# Mutations in a minibinder against an Escherichia coli SEL1-like repeat protein

The target is a SEL1-like repeat protein from Escherichia coli.

Target sequence: MKSLNGAGREKASRACYFIGSQYLSGHGVTQNNDLAVAWFYLAAKLGLPEAIEYISGIEKQFSAEMLKPARIEANRINAKHYLVQIPFPELLAESEAEVVVKGAK

Starting binder sequence: SLSLNSLIRKILLVLLKIESESGAIDADIEKLEDEAEALAKSDDDSEEERKKKIKKAKKILKKAEKKLKKAKQ

All structures and binding effects described here are computed predictions, not measurements.

## R9->L and G23->D

The first variant, with binder mutations R9->L in helix 1 and G23->D in the following loop, is disfavored by the calculation. Neither it nor the starting design has a reliably modelled binding mode, so contacts cannot explain the difference. The starting design remains the baseline.

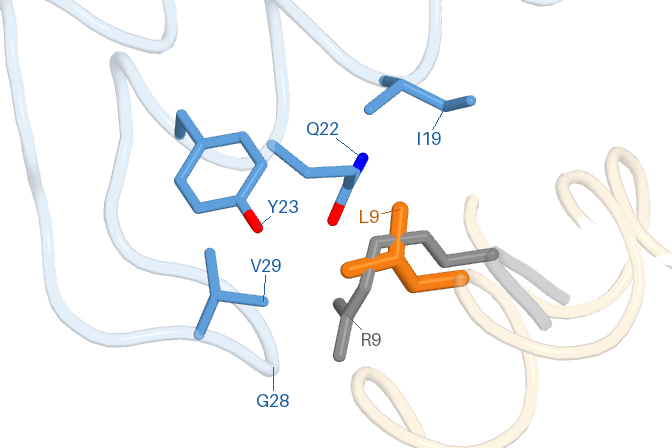
Binder mutation R9->L near target I19, Q22 and V29, with the old side chain gray, the new one orange and target residues blue. Throughout, dashed lines are the polar contacts of just the one model drawn; a bond that most other predictions lack is treated as absent in the text.

## N5->A and E19->V

With N5->A and E19->V in helix 1, the modelled interface improves. A defined binding mode emerges: binder A5 rests against target H27 and hydrogen-bonds through its backbone to target Q22, while binder V19 meets target L4 and G8. Valine plausibly suits this nonpolar spot better than a charged glutamate, though either mutation could be responsible. Both enter the baseline.

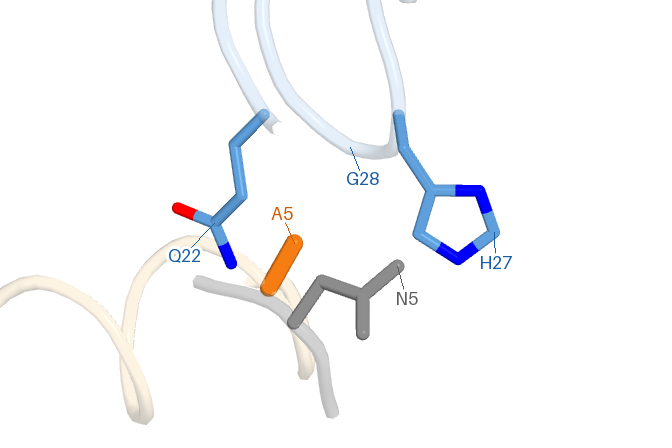
Binder mutation N5->A with target Q22, H27 and G28.

## I8->V and I25->A

Combining I8->V in helix 1 with I25->A in the loop is predicted to be tolerated, with no clear gain. Binder V8 still reaches target F18, while A25 keeps target K11 but loses A7 and G8. The salt bridge from binder E33 to target K11 disappears, perhaps offset by additions such as a backbone hydrogen bond between binder G23 and target N5. The baseline is unchanged.

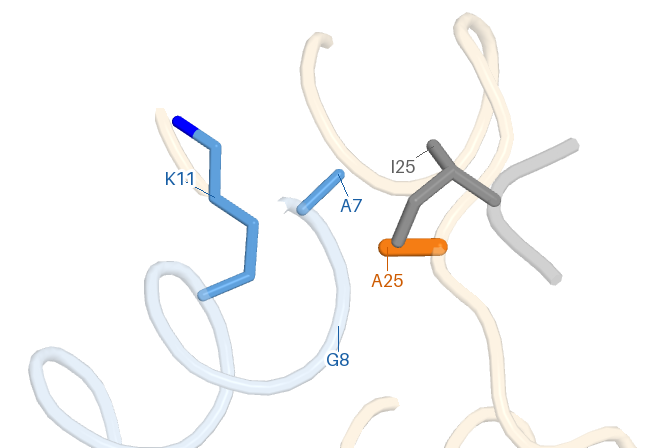
Binder mutation I25->A with target A7, G8 and K11.

## L15->I and G23->S

The pair L15->I and G23->S is predicted to impair binding severely, leaving the binder's placement uncertain. Binder L15 only grazes target K11 and A15 in the baseline, and G23 has no persistent partner, so contacts explain little. Isoleucine may fit the helix less well, or the loop may need glycine's flexibility. Neither is kept.

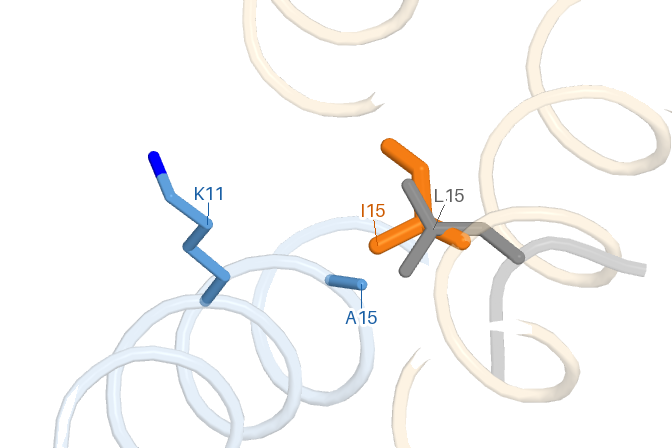
Binder mutation L15->I with target K11 and A15.

## A5->L and R9->A

The modelled interface deteriorates sharply with A5->L and R9->A, and no dependable binding mode remains. In the baseline, binder R9 lies along target I19 and V29 and hydrogen-bonds to Q22. Alanine offers neither that reach nor a polar tip, and leucine at binder position 5 may crowd target H27. Both are discarded.

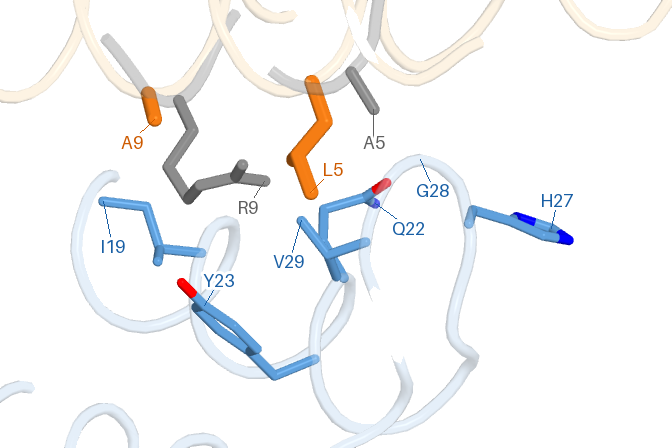
Binder mutations A5->L and R9->A with target I19, Q22, H27 and V29.

## L16->A and I25->L

L16->A with I25->L is expected to reduce affinity. Binder L16 fills a largely hydrophobic patch of target A12, A15, C16, W39 and L83, whereas A16 reaches only K11 and A12. Binder L25 retains just target K11. The binder shifts, gaining a hydrogen bond from its K17 to the target H81 backbone but losing those from A5 and R9 to target Q22. An underfilled patch is a plausible cause, and the baseline stands.

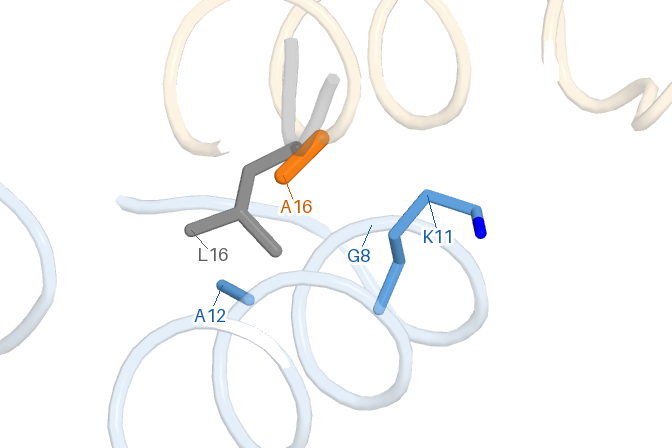
Binder mutation L16->A with target G8, K11 and A12, the old binder superimposed on the new pose.

## E30->W and D44->E

The variant carrying E30->W in helix 2 and D44->E in a loop is predicted to be advantageous. Binder position 30 trades a salt bridge with target K11 for nonpolar contact with G8 and K11, while position 44 has no lasting target contact in either form. Binder S20 gains target H81 and Y82, and binder E33 exchanges salt bridges with target K11 and R14 for a hydrogen bond to the A15 backbone. Added surface contact may outweigh the lost charge pairs. Both mutations are carried forward.

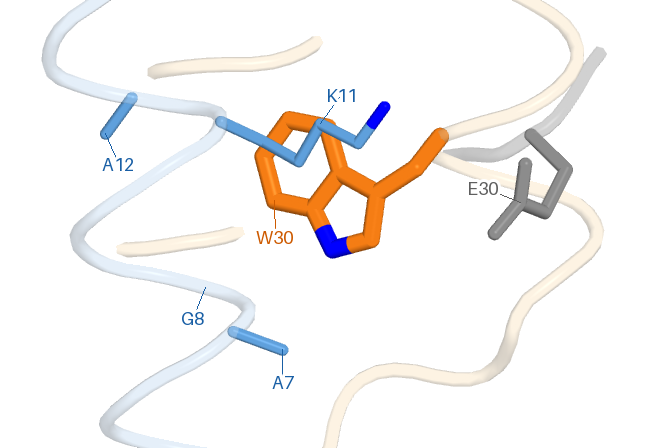
Binder mutation E30->W with target A7, G8, K11 and A12.

## L12->W and L16->Y

Introducing L12->W and L16->Y in helix 1 is predicted to be highly damaging, and the complex becomes poorly defined. Binder L12 normally nestles against target A15, F18 and I19, one turn from L16. Large aromatic rings probably overfill this closely fitted surface, although their separate effects are unknown. The leucines stay.

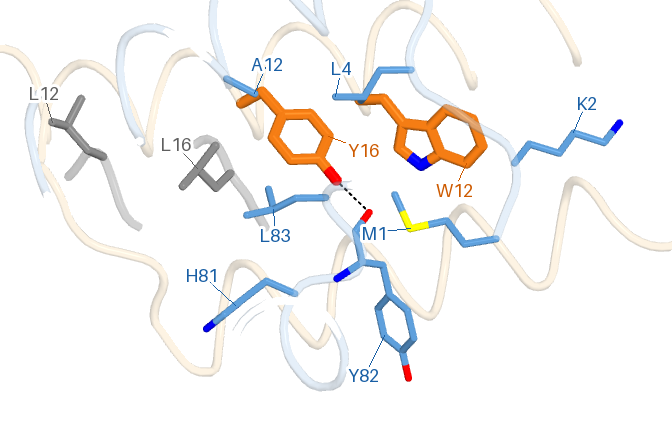
Binder mutations L12->W and L16->Y with target L4, A12, H81, Y82 and L83.

## L13->V and E33->Q

The calculation disfavors L13->V with E33->Q. Binder L13 contacts target I19 and W39, but the shorter valine only brushes I19 and H81. In helix 2, binder Q33 stays against target K11, its hydrogen bond moving from the backbone of A15 to that of K11. Lost hydrophobic contact or lost charge could be responsible, and neither mutation is retained.

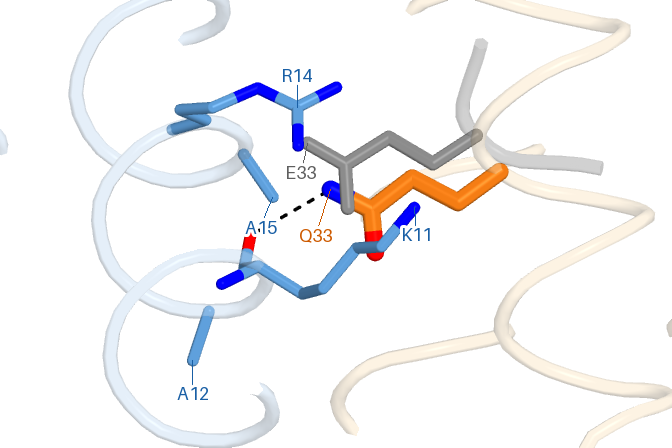
Binder mutation E33->Q with target K11, A12, R14 and A15.

## L12->G and W30->E

L12->G together with W30->E is expected to reduce affinity greatly, and the binder no longer docks convincingly. Glycine removes the side chain that covers target A15, F18 and I19, and tends to destabilize helices. Since binder E30 supports a defined complex in an earlier baseline, L12->G is the likelier cause. The variant is dropped.

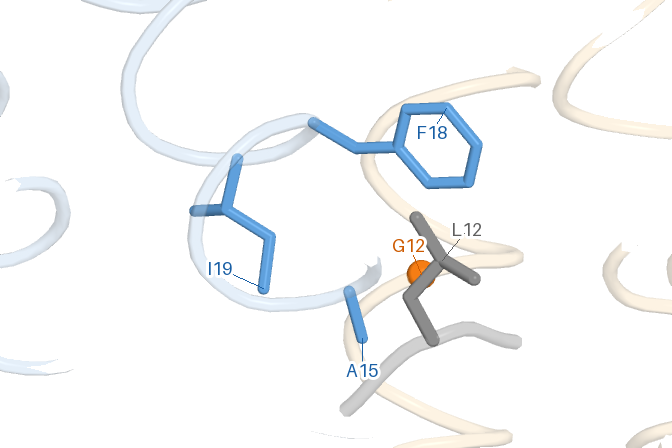
Binder mutation L12->G with target A15, F18 and I19.

## E33->S and E37->K

In helix 2, E33->S and E37->K are strongly disfavored by the calculation, which finds no trustworthy arrangement. Binder E37 forms a salt bridge with target R14 and touches F18, so lysine would substitute repulsion for attraction. Serine may also be too short to reach target K11 as binder E33 does. The baseline keeps both glutamates.

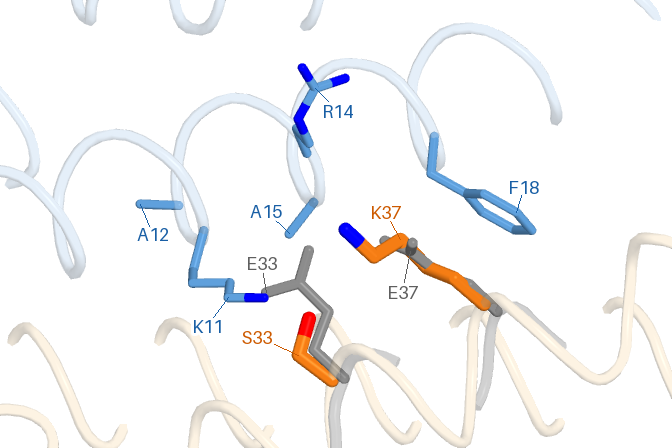
Binder mutations E33->S and E37->K with target K11, R14, A15 and F18.

## S6->P and L16->I

With S6->P and L16->I, the modelled interface deteriorates. Binder P6 sits closer against target G28 than serine does, but proline can distort a helix. Binder I16 keeps target A15 and L83 and adds H81, yet loses A12 and W39, suggesting that leucine's shape matters as well as its hydrophobicity. Neither mutation is adopted.

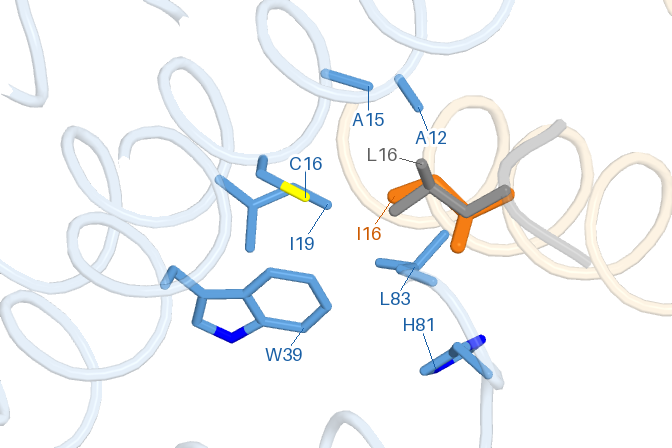
Binder mutation L16->I with target A12, A15, W39, H81 and L83.

## L12->K and E33->Q

Pairing L12->K with E33->Q is predicted to impair binding markedly, leaving the binding mode unresolved. Lysine would bring a charge against nonpolar target A15, F18 and I19. Binder Q33 is compatible with a defined complex alongside L13->V, which points to position 12 as the larger problem. The baseline is retained.

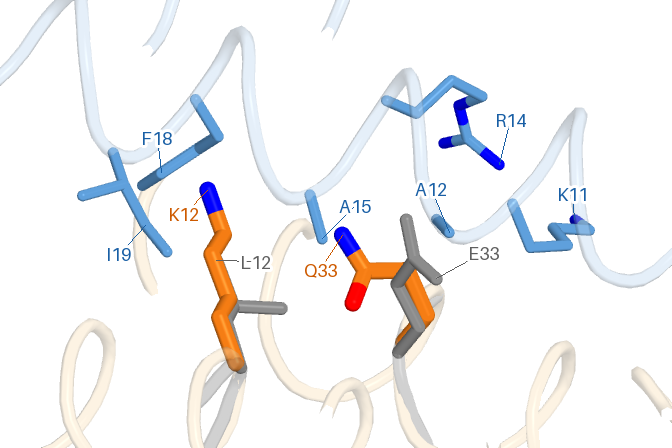
Binder mutations L12->K and E33->Q with target K11, A15, F18 and I19, the variant superimposed on the earlier design's pose.

## L12->F and E33->A

The mutations L12->F and E33->A are predicted to be very damaging. Binder F12 still meets target A15, F18 and I19, but A33 loses regular contact with the target, and binder D34 gives up its salt bridge to target R14. A looser helix 2, a poorly fitting ring or both may account for the result. Neither is kept.

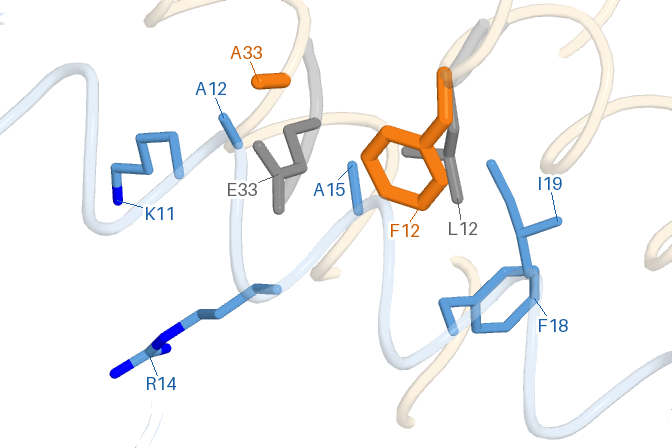
Binder mutations L12->F and E33->A with target K11, R14, A15, F18 and I19.

## R9->E and S20->Y

A large loss of affinity is expected from R9->E with S20->Y, and the binder's position becomes indeterminate. Binder R9 hydrogen-bonds to target Q22 and the G28 backbone, a donor role that glutamate cannot fill. Tyrosine may also be too bulky where binder S20 adjoins target H81 and Y82. The variant is set aside.

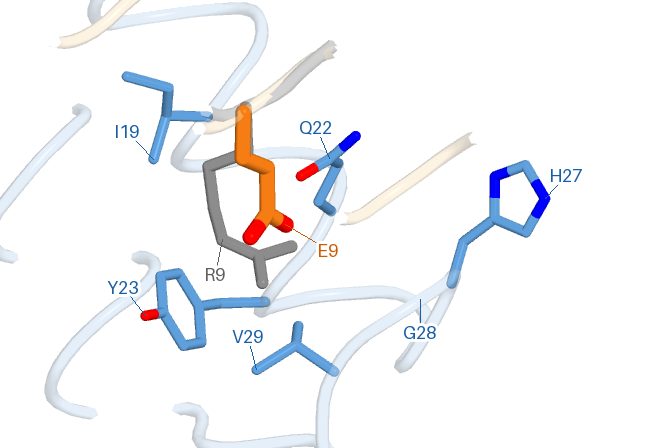
Binder mutation R9->E with target I19, Q22, G28 and V29, the variant superimposed on the earlier design's pose.

## L12->I and D34->E

The modelled interface deteriorates drastically with L12->I and D34->E, and no credible binding mode survives. Both mutations are conservative, but isoleucine's branching may fit poorly against target A15, F18 and I19. Glutamate's extra length could also upset the salt bridges from binder D34 to target K11 and R14. The baseline holds.

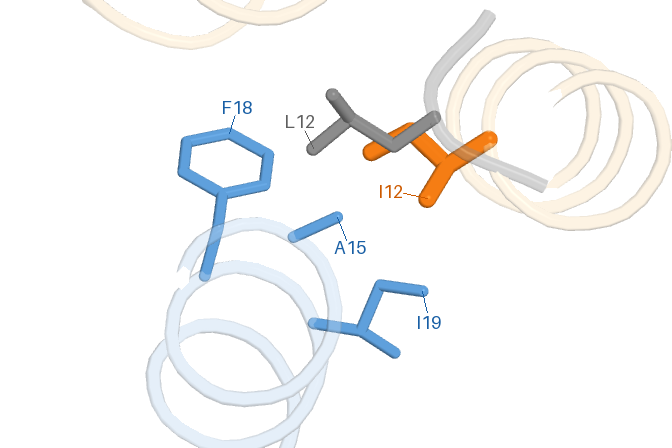
Binder mutation L12->I with target A15, F18 and I19.

## W30->D and E33->F

W30->D with E33->F is predicted to improve binding. Binder D30 forms a salt bridge with target K11, while F33 lies against the same lysine, so the acidic and aromatic roles change places. Binder I25 regains target A7, G8 and K11, although the D34 salt bridge to target R14 is lost. The pair may complement lysine's charged tip and nonpolar stem better, but neither mutation can be credited alone. Both join the baseline.

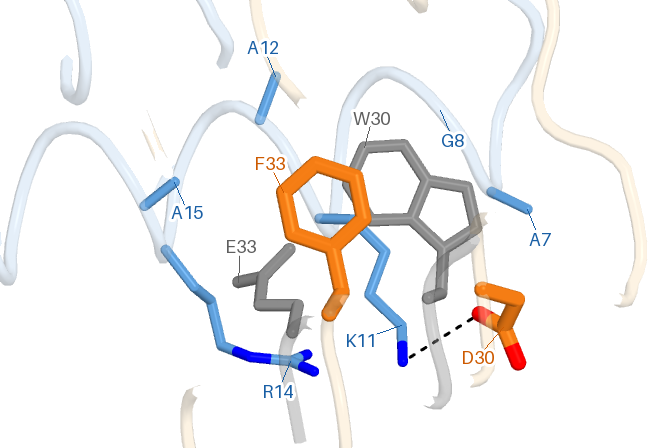
Binder mutations W30->D and E33->F with target A7, G8, K11 and R14.

## R9->I and L16->A

The calculation heavily disfavors R9->I with L16->A and cannot place the binder with confidence. Isoleucine lacks arginine's hydrogen bonds to target Q22 and G28, while alanine would vacate the patch around target W39 and L83. Weakening both sites probably leaves helix 1 poorly anchored. Neither mutation is carried forward.

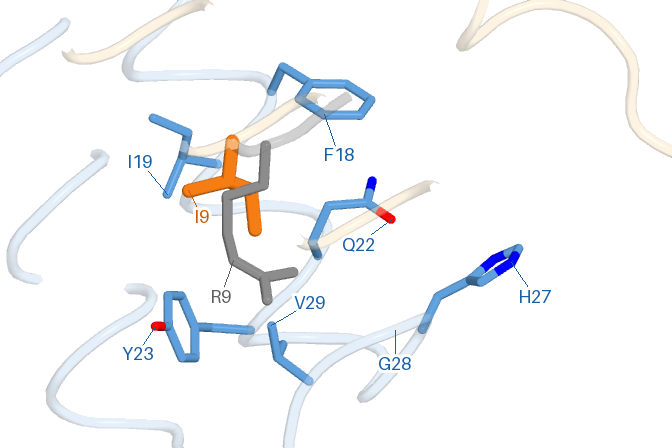
Binder mutation R9->I with target I19, Q22, G28 and V29.

## The resulting design

The best design carries N5->A, E19->V, E30->D, E33->F and D44->E. Its interface is modelled with confidence, and it is predicted to bind far better than the starting design.

Final binder sequence: SLSLASLIRKILLVLLKIVSESGAIDADIDKLFDEAEALAKSDEDSEEERKKKIKKAKKILKKAEKKLKKAKQ

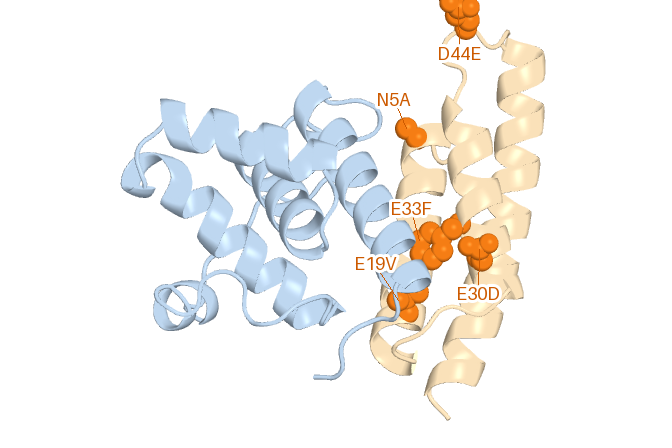
The final complex, with the target pale blue, the binder pale orange and side chains that differ from the start shown as orange spheres.

## What the predictions favor

Because mutations come in pairs, individual preferences are inferences. The predictions favor a hydrophobic face on helix 1, with binder L12, L13 and L16 covering target A15, F18, I19, W39 and L83. Every variant replacing one of these leucines is disfavored, even with isoleucine or valine. Binder R9 supplies a long hydrogen-bond donor for target Q22 and G28, and modest side chains at binder positions 5 and 19 suit target H27 and L4. Binder S20 and G23 hydrogen-bond to the target backbone at H81 and N5, whereas I8 and I25 appear to tolerate trimming.

On helix 2, the calculations favor acids facing the target's basic residues, with binder D30 and D34 at K11 and E37 at R14, plus aromatic F33 alongside K11. They argue against reshaping or charging the leucine face, removing R9, introducing proline into helix 1, or placing a positive charge opposite target R14.